Designing a nanobody against an alkyl hydroperoxide reductase from Methanomicrobiales

The surface covered by this nanobody lay mostly near the target's amino terminus, where strands, loops and a little helix presented a proline and a phenylalanine among many charged side chains. The target was a Methanomicrobiales protein of the alkyl hydroperoxide reductase/thiol-specific antioxidant/Mal allergen family. All structures and binding effects described here were computed rather than measured.

Target sequence: MEQQQLIRTGDPARNFELKDQNDSTFDLFEQSGKKVLLSFHPLAWTPYCSAQMKSLEENRDILASLGTMAVGLSVDTVPCKKAWAENLGITHTPLLCDFWPHGHVAMTYGIFRDANGFSERANIIIDENRKVTFVKIYPLHSVPDIQEIITFLQHPTNLRAS

Starting nanobody, numbered sequentially rather than by an antibody scheme: EVQLVESGGGVVQPGGSLRLSCAASGFTISDYDSYWYRQAAGIERELIASIEITGITGYVKSVKGRFTISRDNSENTMYLQMNSLRAEDTGLYYCATFRRGRNGEGDETHWGQGTLVTVSS

In silico complex, binder last:
Amino acid sequence: MEQQQLIRTGDPARNFELKDQNDSTFDLFEQSGKKVLLSFHPLAWTPYCSAQMKSLEENRDILASLGTMAVGLSVDTVPCKKAWAENLGITHTPLLCDFWPHGHVAMTYGIFRDANGFSERANIIIDENRKVTFVKIYPLHSVPDIQEIITFLQHPTNLRAS
Amino acid sequence: EVQLVESGGGVVQPGGSLRLSCAASGFTISDYDSYWYRQAAGIERELIASIEITGITGYVKSVKGRFTISRDNSENTMYLQMNSLRAEDTGLYYCATFRRGRNGEGDETHWGQGTLVTVSS
């Protein structure tokens, strides 16, 4: 699979179907009536990625009050993500497994790091009509501040994005 | 001249079927991601189906299993087969295409004018 160009605010989202840590199917376009936060990270079981995923779980209620479902994405397998979610105490947030074809969703969104075999750290928000409204790539050695996402959802600025 | 033209709309009873066509001219439709949207009166235009350059398809929950998007590259035309139609499917149906710009070129987006579908008993 070839890597696409980086997705941008204003673009139509690209559909995908992945298993979460409990082997349940997630289909992006079927999330009717919701915004979806796609929170990509390089790998499971690392400190920055662990903090990132825990922040989604801890803030799930306020995200839901803003019409938003958050999911994590990385190239790790279902059994790996299951053990990791249990270790972190994550019980509500789907942790999606972009394992096979390896990194294909990250490639579709233009954020796969070919030399490393994993994705950038990124937050991408998809609105209720499957339009991309937010794209940010973060340094690999950082934890995205979930308050940035919450603030954006409270005061969207999509007029400036297109 | 670059154009997308929808056709195939009409009046149909609940449970019926329609096939919409979206003919492209002035560009090659297979070079673009392609979409169907619909707009009911007083509601914002909503995405309902997509077919990417790669052939990957997507459907929103309200149409999945009833609608099928397809593309015939030899006819430079995209289609939406709509089965098991419901009153809620009534609206103006638009096709659209999108391609990311390359080498400093701007993005390319094309919209059709829409074709009306009315589902009534």

At the start, the binder's Tyr35 and Phe98 rested on target Pro12, and its framework Leu47 lay against target Phe29 and Arg130. Salt bridges joined binder Asp33 and Glu52 to target Arg14, and binder Lys64 to target Asp27 and Glu30. In CDR3, the third binding loop, Arg100 paired with target Asp11 and Asp107 with target Arg8.

The first step changed the binder's isoleucine 56 to leucine and glycine 58 to methionine, both in CDR2. Predicted affinity fell far below that of the starting design. Ile56 had made no lasting contact, while Gly58 had grazed target Asn15 and Phe29. The variant could not be placed reliably on the target, perhaps because methionine needed more room than the glycine site offered.

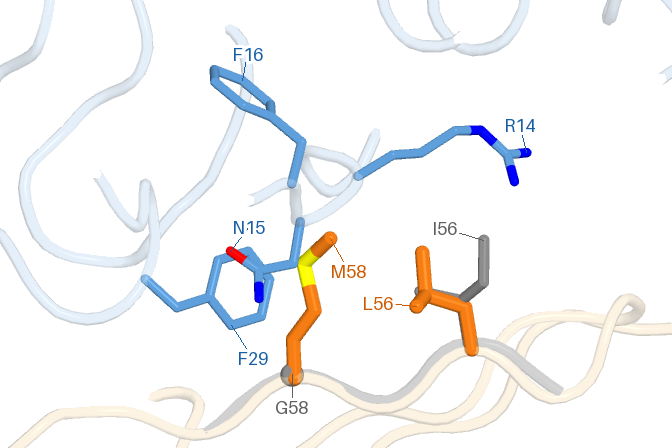
Glycine 58 to methionine and isoleucine 56 to leucine are overlaid on the earlier pose, with old side chains gray, new ones orange, and target Arg14, Asn15, Phe16 and Phe29 blue. Dashes in these pictures mark polar contacts in a single prediction; only those that persist from model to model count as bonds in the text.

The second step changed glutamate 52 to glutamine in CDR2 and arginine 102 to proline in CDR3. Modelled binding was stronger than at the start, and both substitutions were kept. Gln52 still lay against target Arg14, but exchanged the salt bridge for a hydrogen bond to the backbone of target Asn15. An amide can donate such a bond, whereas a carboxylate cannot. Pro102 gave up only a faint contact with target Gln5. Binder Thr57 and Gly104 gained backbone hydrogen bonds to target Asn15 and Arg8, respectively, while binder Asp107 lost its salt bridge. Either substitution could have contributed.

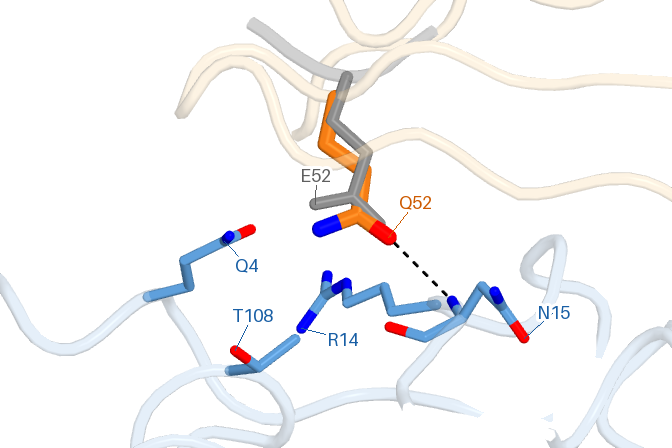
Glutamate 52 to glutamine is shown with target Arg14 and Asn15.

Next came threonine 54 to aspartate and arginine 100 to lysine. Together they had a neutral influence on predicted binding and were not kept. Position 54 lost a marginal contact with target Gln4. Lys100 lacked arginine's hydrogen bond to the backbone of target Leu6, but preserved the salt bridge to target Asp11 and the packing on Gln5 and Arg8. Binder Asp107 regained its bridge. One positive side chain seemed able to stand in for the other.

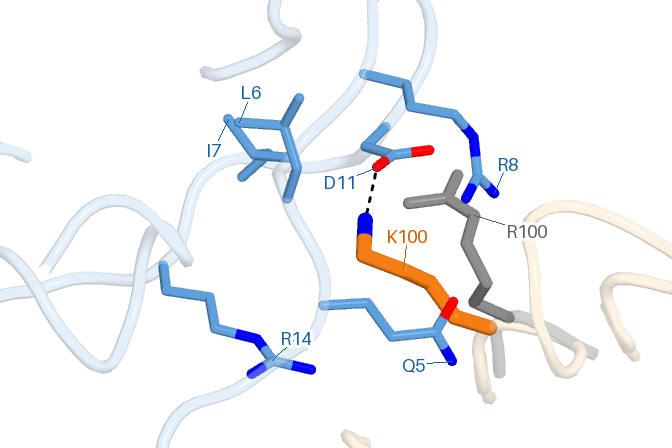
Arginine 100 to lysine is shown with target Gln5, Leu6, Arg8 and Asp11.

The fourth step changed isoleucine 56 to proline and arginine 100 to asparagine. Computed affinity stood far below that of the best design so far. The neutral Asn100 still touched target Gln5 and Arg8 but could form no salt bridge with Asp11. In CDR2, Gln52 came off target Arg14 and Thr57 lost its bond to target Asn15. Proline may have distorted that stretch of backbone, adding to the cost of the missing charge.

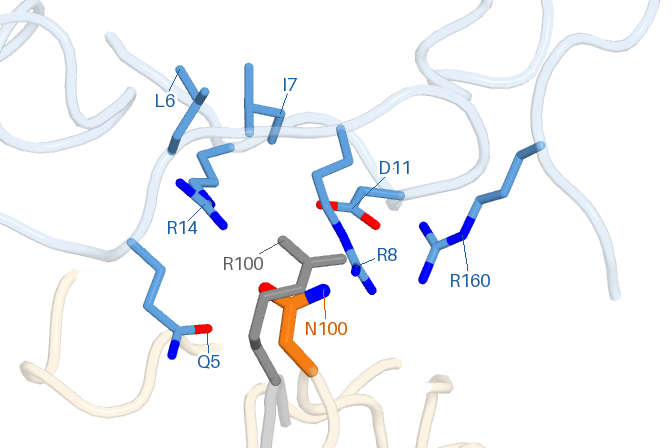
Arginine 100 to asparagine is shown with target Gln5, Arg8 and Asp11.

The fifth step changed isoleucine 53 to threonine in CDR2 and threonine 109 to phenylalanine in CDR3. This variant was predicted to bind more strongly than the best design so far, and both substitutions were carried forward. Neither position had made a steady contact, and Thr53 still made none, but Phe109 now lay against target Pro12. Aromatic rings pack well on proline, so this contact was a plausible source of the gain, although it was not tested alone.

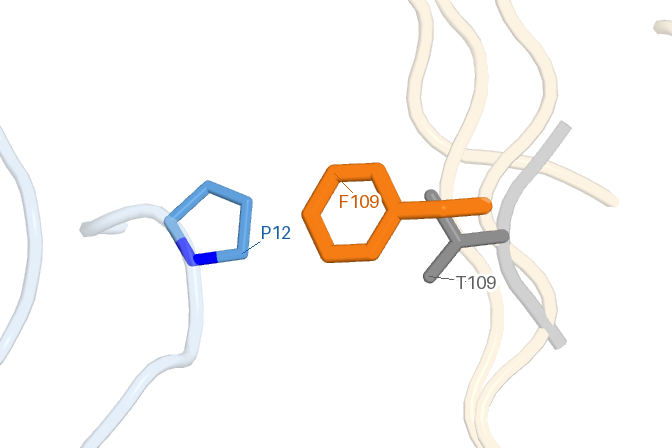
Threonine 109 to phenylalanine is shown with target Pro12.

Arginine 100 to proline and glycine 106 to proline followed, both in CDR3. The pair disfavored binding in the prediction. Pro100 kept contact with target Gln5 but lost Arg8 and Asp11, while position 106 stayed out of steady contact. The backbone bond to target Arg8 passed from binder Gly104 to Gly101, and binder Asp107 recovered its salt bridge. These adjustments apparently did not repay the lost charge pair or the stiffening of the loop.

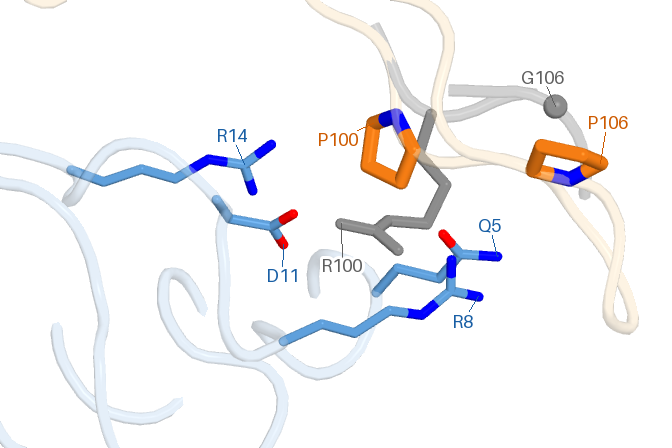
Arginine 100 to proline and glycine 106 to proline are shown with target Gln5, Arg8 and Asp11.

The seventh step combined glutamine 52 to glutamate with arginine 100 to proline. Predicted affinity dropped far below that of the best design so far. Pro100 again touched only target Gln5. Glu52 lay on target Arg14 without bonding to Asn15, and binder Ser50 came away from target Phe29. The larger loss than in the previous step suggested that the amide at position 52 mattered, though the two variants also differed at position 106.

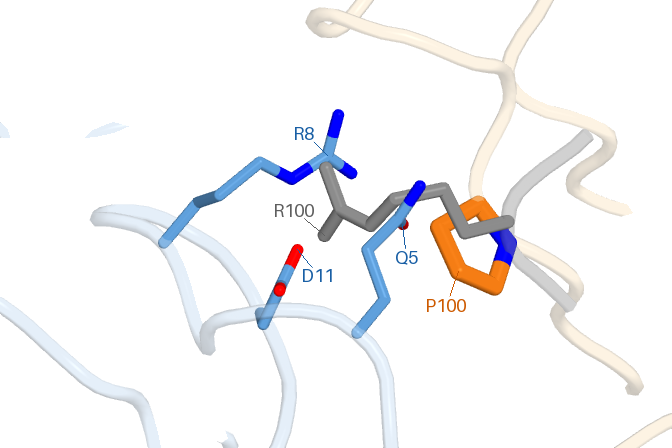
Arginine 100 to proline is shown with target Gln5, Arg8 and Asp11.

The eighth step changed serine 50 to arginine and glycine 58 to leucine. Modelled binding was much weaker than in the best design so far. Both original CDR2 residues were small and sat beside target Phe29, and no dependable pose emerged with the larger pair. Crowding around that ring was a likely reason.

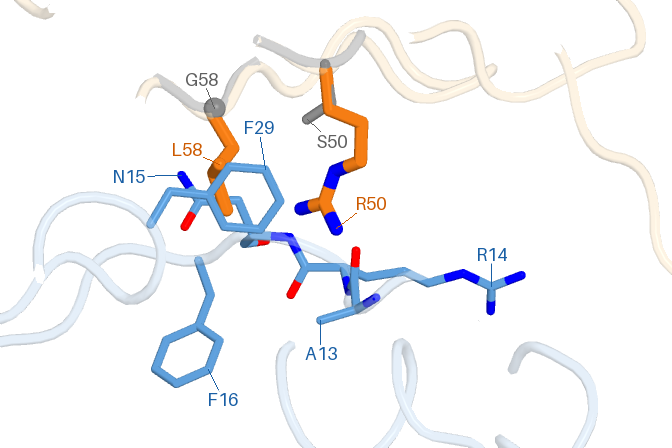
Serine 50 to arginine and glycine 58 to leucine are overlaid on the earlier pose near target Arg14, Asn15 and Phe29.

Phenylalanine 98 to valine and glycine 101 to leucine came next, in CDR3. They were computed to disfavor binding strongly. Phe98 had lain against target Asp11 and Pro12, and the shorter valine held neither. Leu101 merely brushed target Gln5, as glycine had, while binder Arg100 lost its packing on target Arg8. The missing aromatic ring offered the simplest explanation.

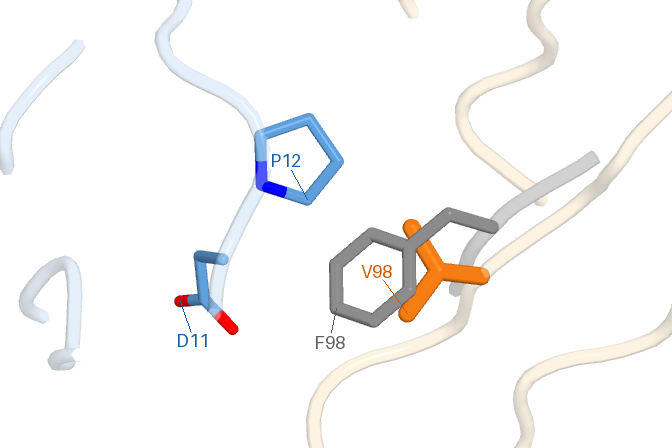
Phenylalanine 98 to valine is shown with target Asp11 and Pro12.

The tenth step changed phenylalanine 98 to glutamate and arginine 100 to tryptophan. Expected affinity stood far below that of the best design so far. The nanobody took a different pose, with Glu98 bonding to target His141 and Trp100 lying on target Pro42, Leu43, Thr46, Phe118 and Leu140. In the old pose, the substitutions would have removed the positive partner of target Asp11 and set a negative charge beside it, which may explain the move.

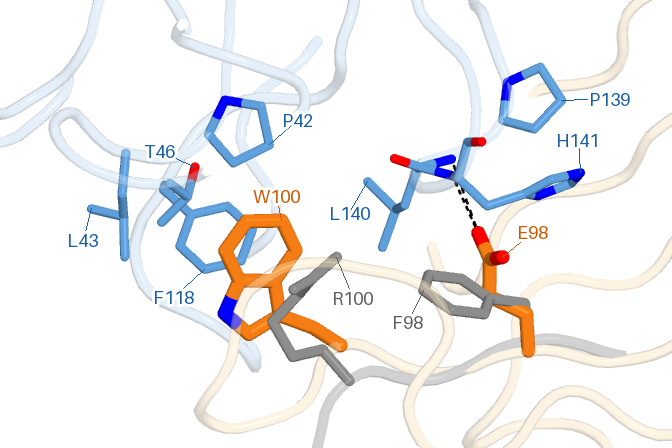
Phenylalanine 98 to glutamate and arginine 100 to tryptophan are shown near target Pro42, Phe118, Leu140 and His141, with the old binder overlaid on the new pose.

The eleventh step changed glutamine 52 to tryptophan and glycine 104 to tryptophan. The predicted hold on the target was much weaker than in the best design so far. Gln52 had fitted against target Arg14 and Asn15, and Gly104 had bonded through its backbone to target Arg8. The variant had no trustworthy pose, so poor accommodation of the bulky rings remained a guess.

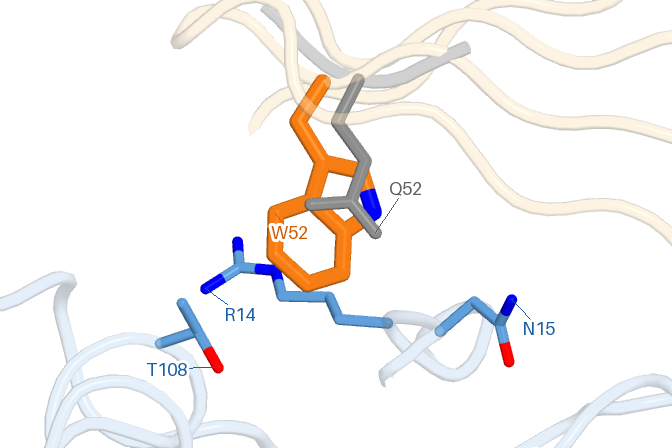
Glutamine 52 to tryptophan is shown with target Arg14, Asn15 and Thr108.

Glutamine 52 to glutamate was then paired with phenylalanine 109 to isoleucine. The combination strongly disfavored modelled binding. Glu52 formed a salt bridge with target Arg14 but lost the bond to Asn15, and Ile109 failed to hold target Pro12. Binder Ser50 and Phe98 also lost their packing on target Phe29 and Asp11, respectively. An extra charge pair seemed a poor exchange for these contacts.

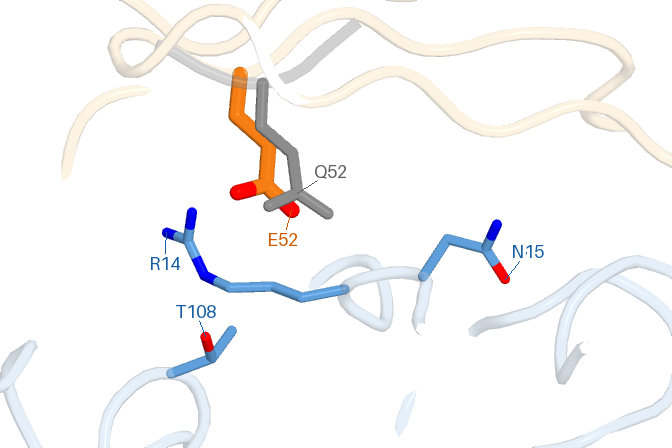
Glutamine 52 to glutamate is shown with target Arg14, Asn15 and Thr108.

The thirteenth step changed tyrosine 35 to arginine in CDR1 and serine 50 to asparagine in CDR2. Computed affinity lay far below that of the best design so far. These positions left target Pro12 and Phe29 as the nanobody shifted pose, with Arg35 bonding to the backbone of target Gln154 and Asn50 to target Ser65. The new residues probably suited the original nonpolar contacts poorly.

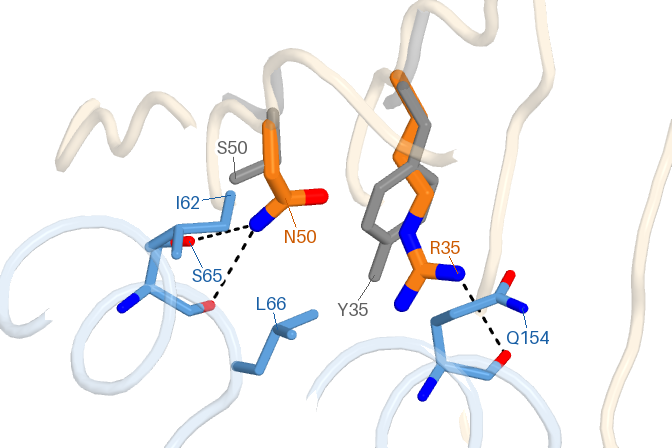
Tyrosine 35 to arginine and serine 50 to asparagine are shown near target Ser65 and Gln154, with the old binder overlaid on the new pose.

The fourteenth step changed isoleucine 56 to valine and glycine 104 to leucine. Binding was predicted to be weaker than in the best design so far. Val56 lost only a glancing contact with target Met1, and Leu104 kept the backbone bond to target Arg8. The contacts did not explain the decline.

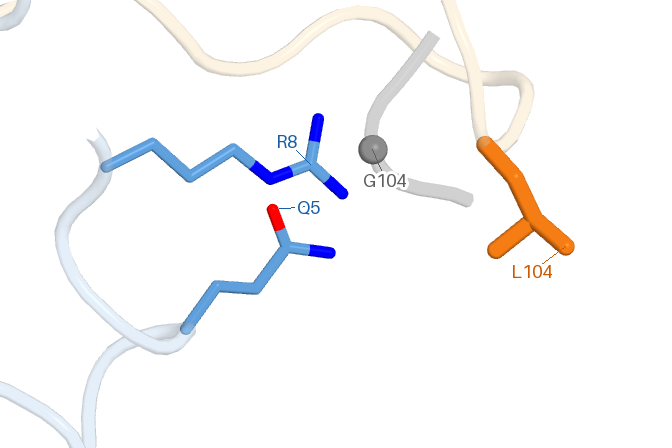
Glycine 104 to leucine is shown with target Gln5 and Arg8.

Aspartate 33 to tyrosine in CDR1 was next tried with glycine 58 to serine. Together they were predicted to disfavor binding heavily, and no reliable pose was found. Tyrosine could not replace the charge that Asp33 had offered target Arg14, and even serine may have been too large beside target Asn15 and Phe29. The two effects could not be separated.

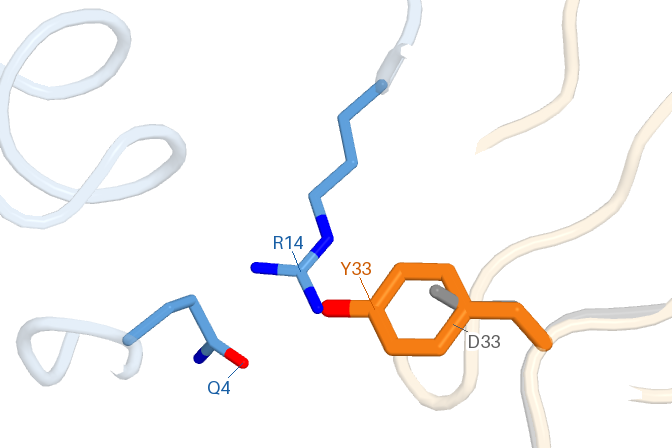
Aspartate 33 to tyrosine is overlaid on the earlier pose near target Gln4 and Arg14.

The sixteenth step changed threonine 57 to tyrosine and tyrosine 59 to asparagine in CDR2. Modelled affinity fell below that of the best design so far. Tyr57 kept the backbone bond to target Asn15. Tyr59 had skimmed target Asn15, Asp27, Phe29 and Glu30, whereas asparagine reached only the latter two, and binder Lys64 lost its bridge to target Asp27. The ring at position 59 may have helped to seat this edge of the interface.

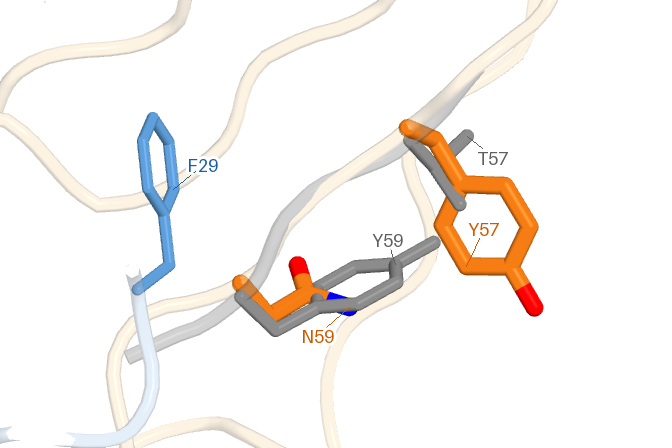
Threonine 57 to tyrosine and tyrosine 59 to asparagine are shown with target Phe29.

The seventeenth step changed serine 50 to glycine and arginine 100 to lysine. Computed binding was stronger than in the best design so far, and both substitutions were kept. Gly50 touched target Phe29 more lightly than serine had. Lys100 held target Gln5 and Asp11, stopped packing against the like-charged Arg8, and bonded to the backbone of target Leu6. Binder Thr53 gained a hydrogen bond to target Arg14, and binder Asp107 bridged to target Arg8 as Gly104 let go of it. Since lysine had brought no gain in the third step, extra room at position 50 may have helped, but the backgrounds differed.

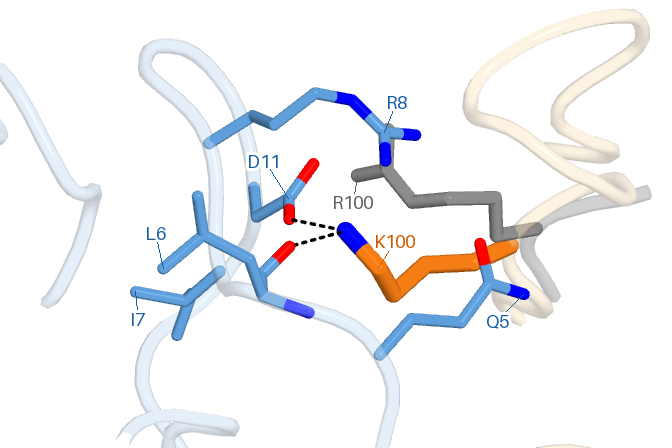
Arginine 100 to lysine is shown with target Gln5, Leu6, Arg8 and Asp11.

Isoleucine 56 to valine and glycine 58 to arginine followed. They strongly disfavored predicted binding. The original residues had both brushed target Asn15, with Gly58 also near target Phe29, and the variant could not be placed with confidence. Val56 had allowed a pose in the fourteenth step, making the large arginine the likelier cause.

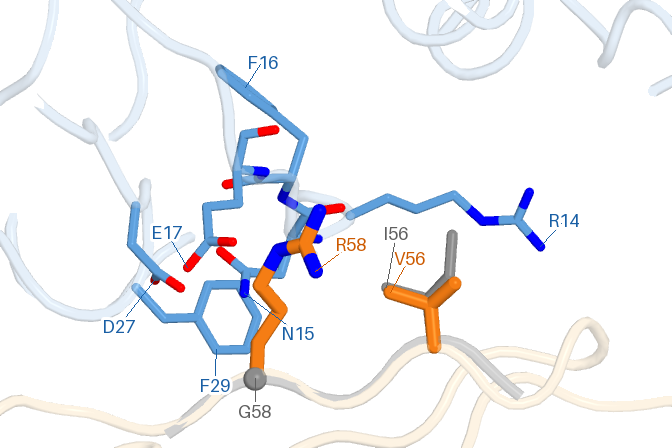
Glycine 58 to arginine and isoleucine 56 to valine are overlaid on the earlier pose near target Asn15, Asp27 and Phe29.

The best design overall came from the seventeenth step. It carried serine 50 to glycine, glutamate 52 to glutamine, isoleucine 53 to threonine, arginine 100 to lysine, arginine 102 to proline and threonine 109 to phenylalanine. Its interface was modelled with confidence, and its predicted binding was far better than at the start.

Final sequence: EVQLVESGGGVVQPGGSLRLSCAASGFTISDYDSYWYRQAAGIERELIAGIQTTGITGYVKSVKGRFTISRDNSENTMYLQMNSLRAEDTGLYYCATFRKGPNGEGDEFHWGQGTLVTVSS

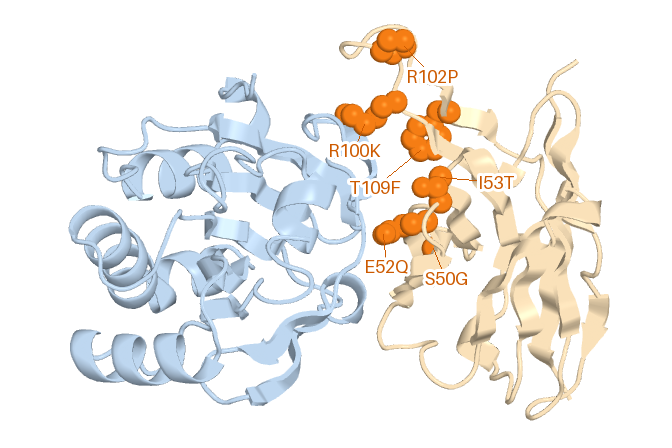
The final complex is shown with the target pale blue, the binder pale orange, and side chains that differ from the start as orange spheres.

The predictions favored a binder with aromatic rings at positions 35, 98 and 109 around target Pro12. Near target Arg14 and Asn15, they favored aspartate at 33, glutamine rather than glutamate at 52, and a backbone bond from 57, with Thr53 adding a hydrogen bond. Target Asp11 was best matched by lysine or arginine at 100. Binder Leu47 and Lys64 supplied framework contacts around target Phe29 but were never varied.

Because substitutions always came in pairs, each preference was an inference. The designs that fared best avoided larger side chains at 50, uncharged ones at 100 and bulk at 104, and they retained Tyr59. Above all they kept glycine at 58, since every variant that replaced it lost a reliable predicted pose.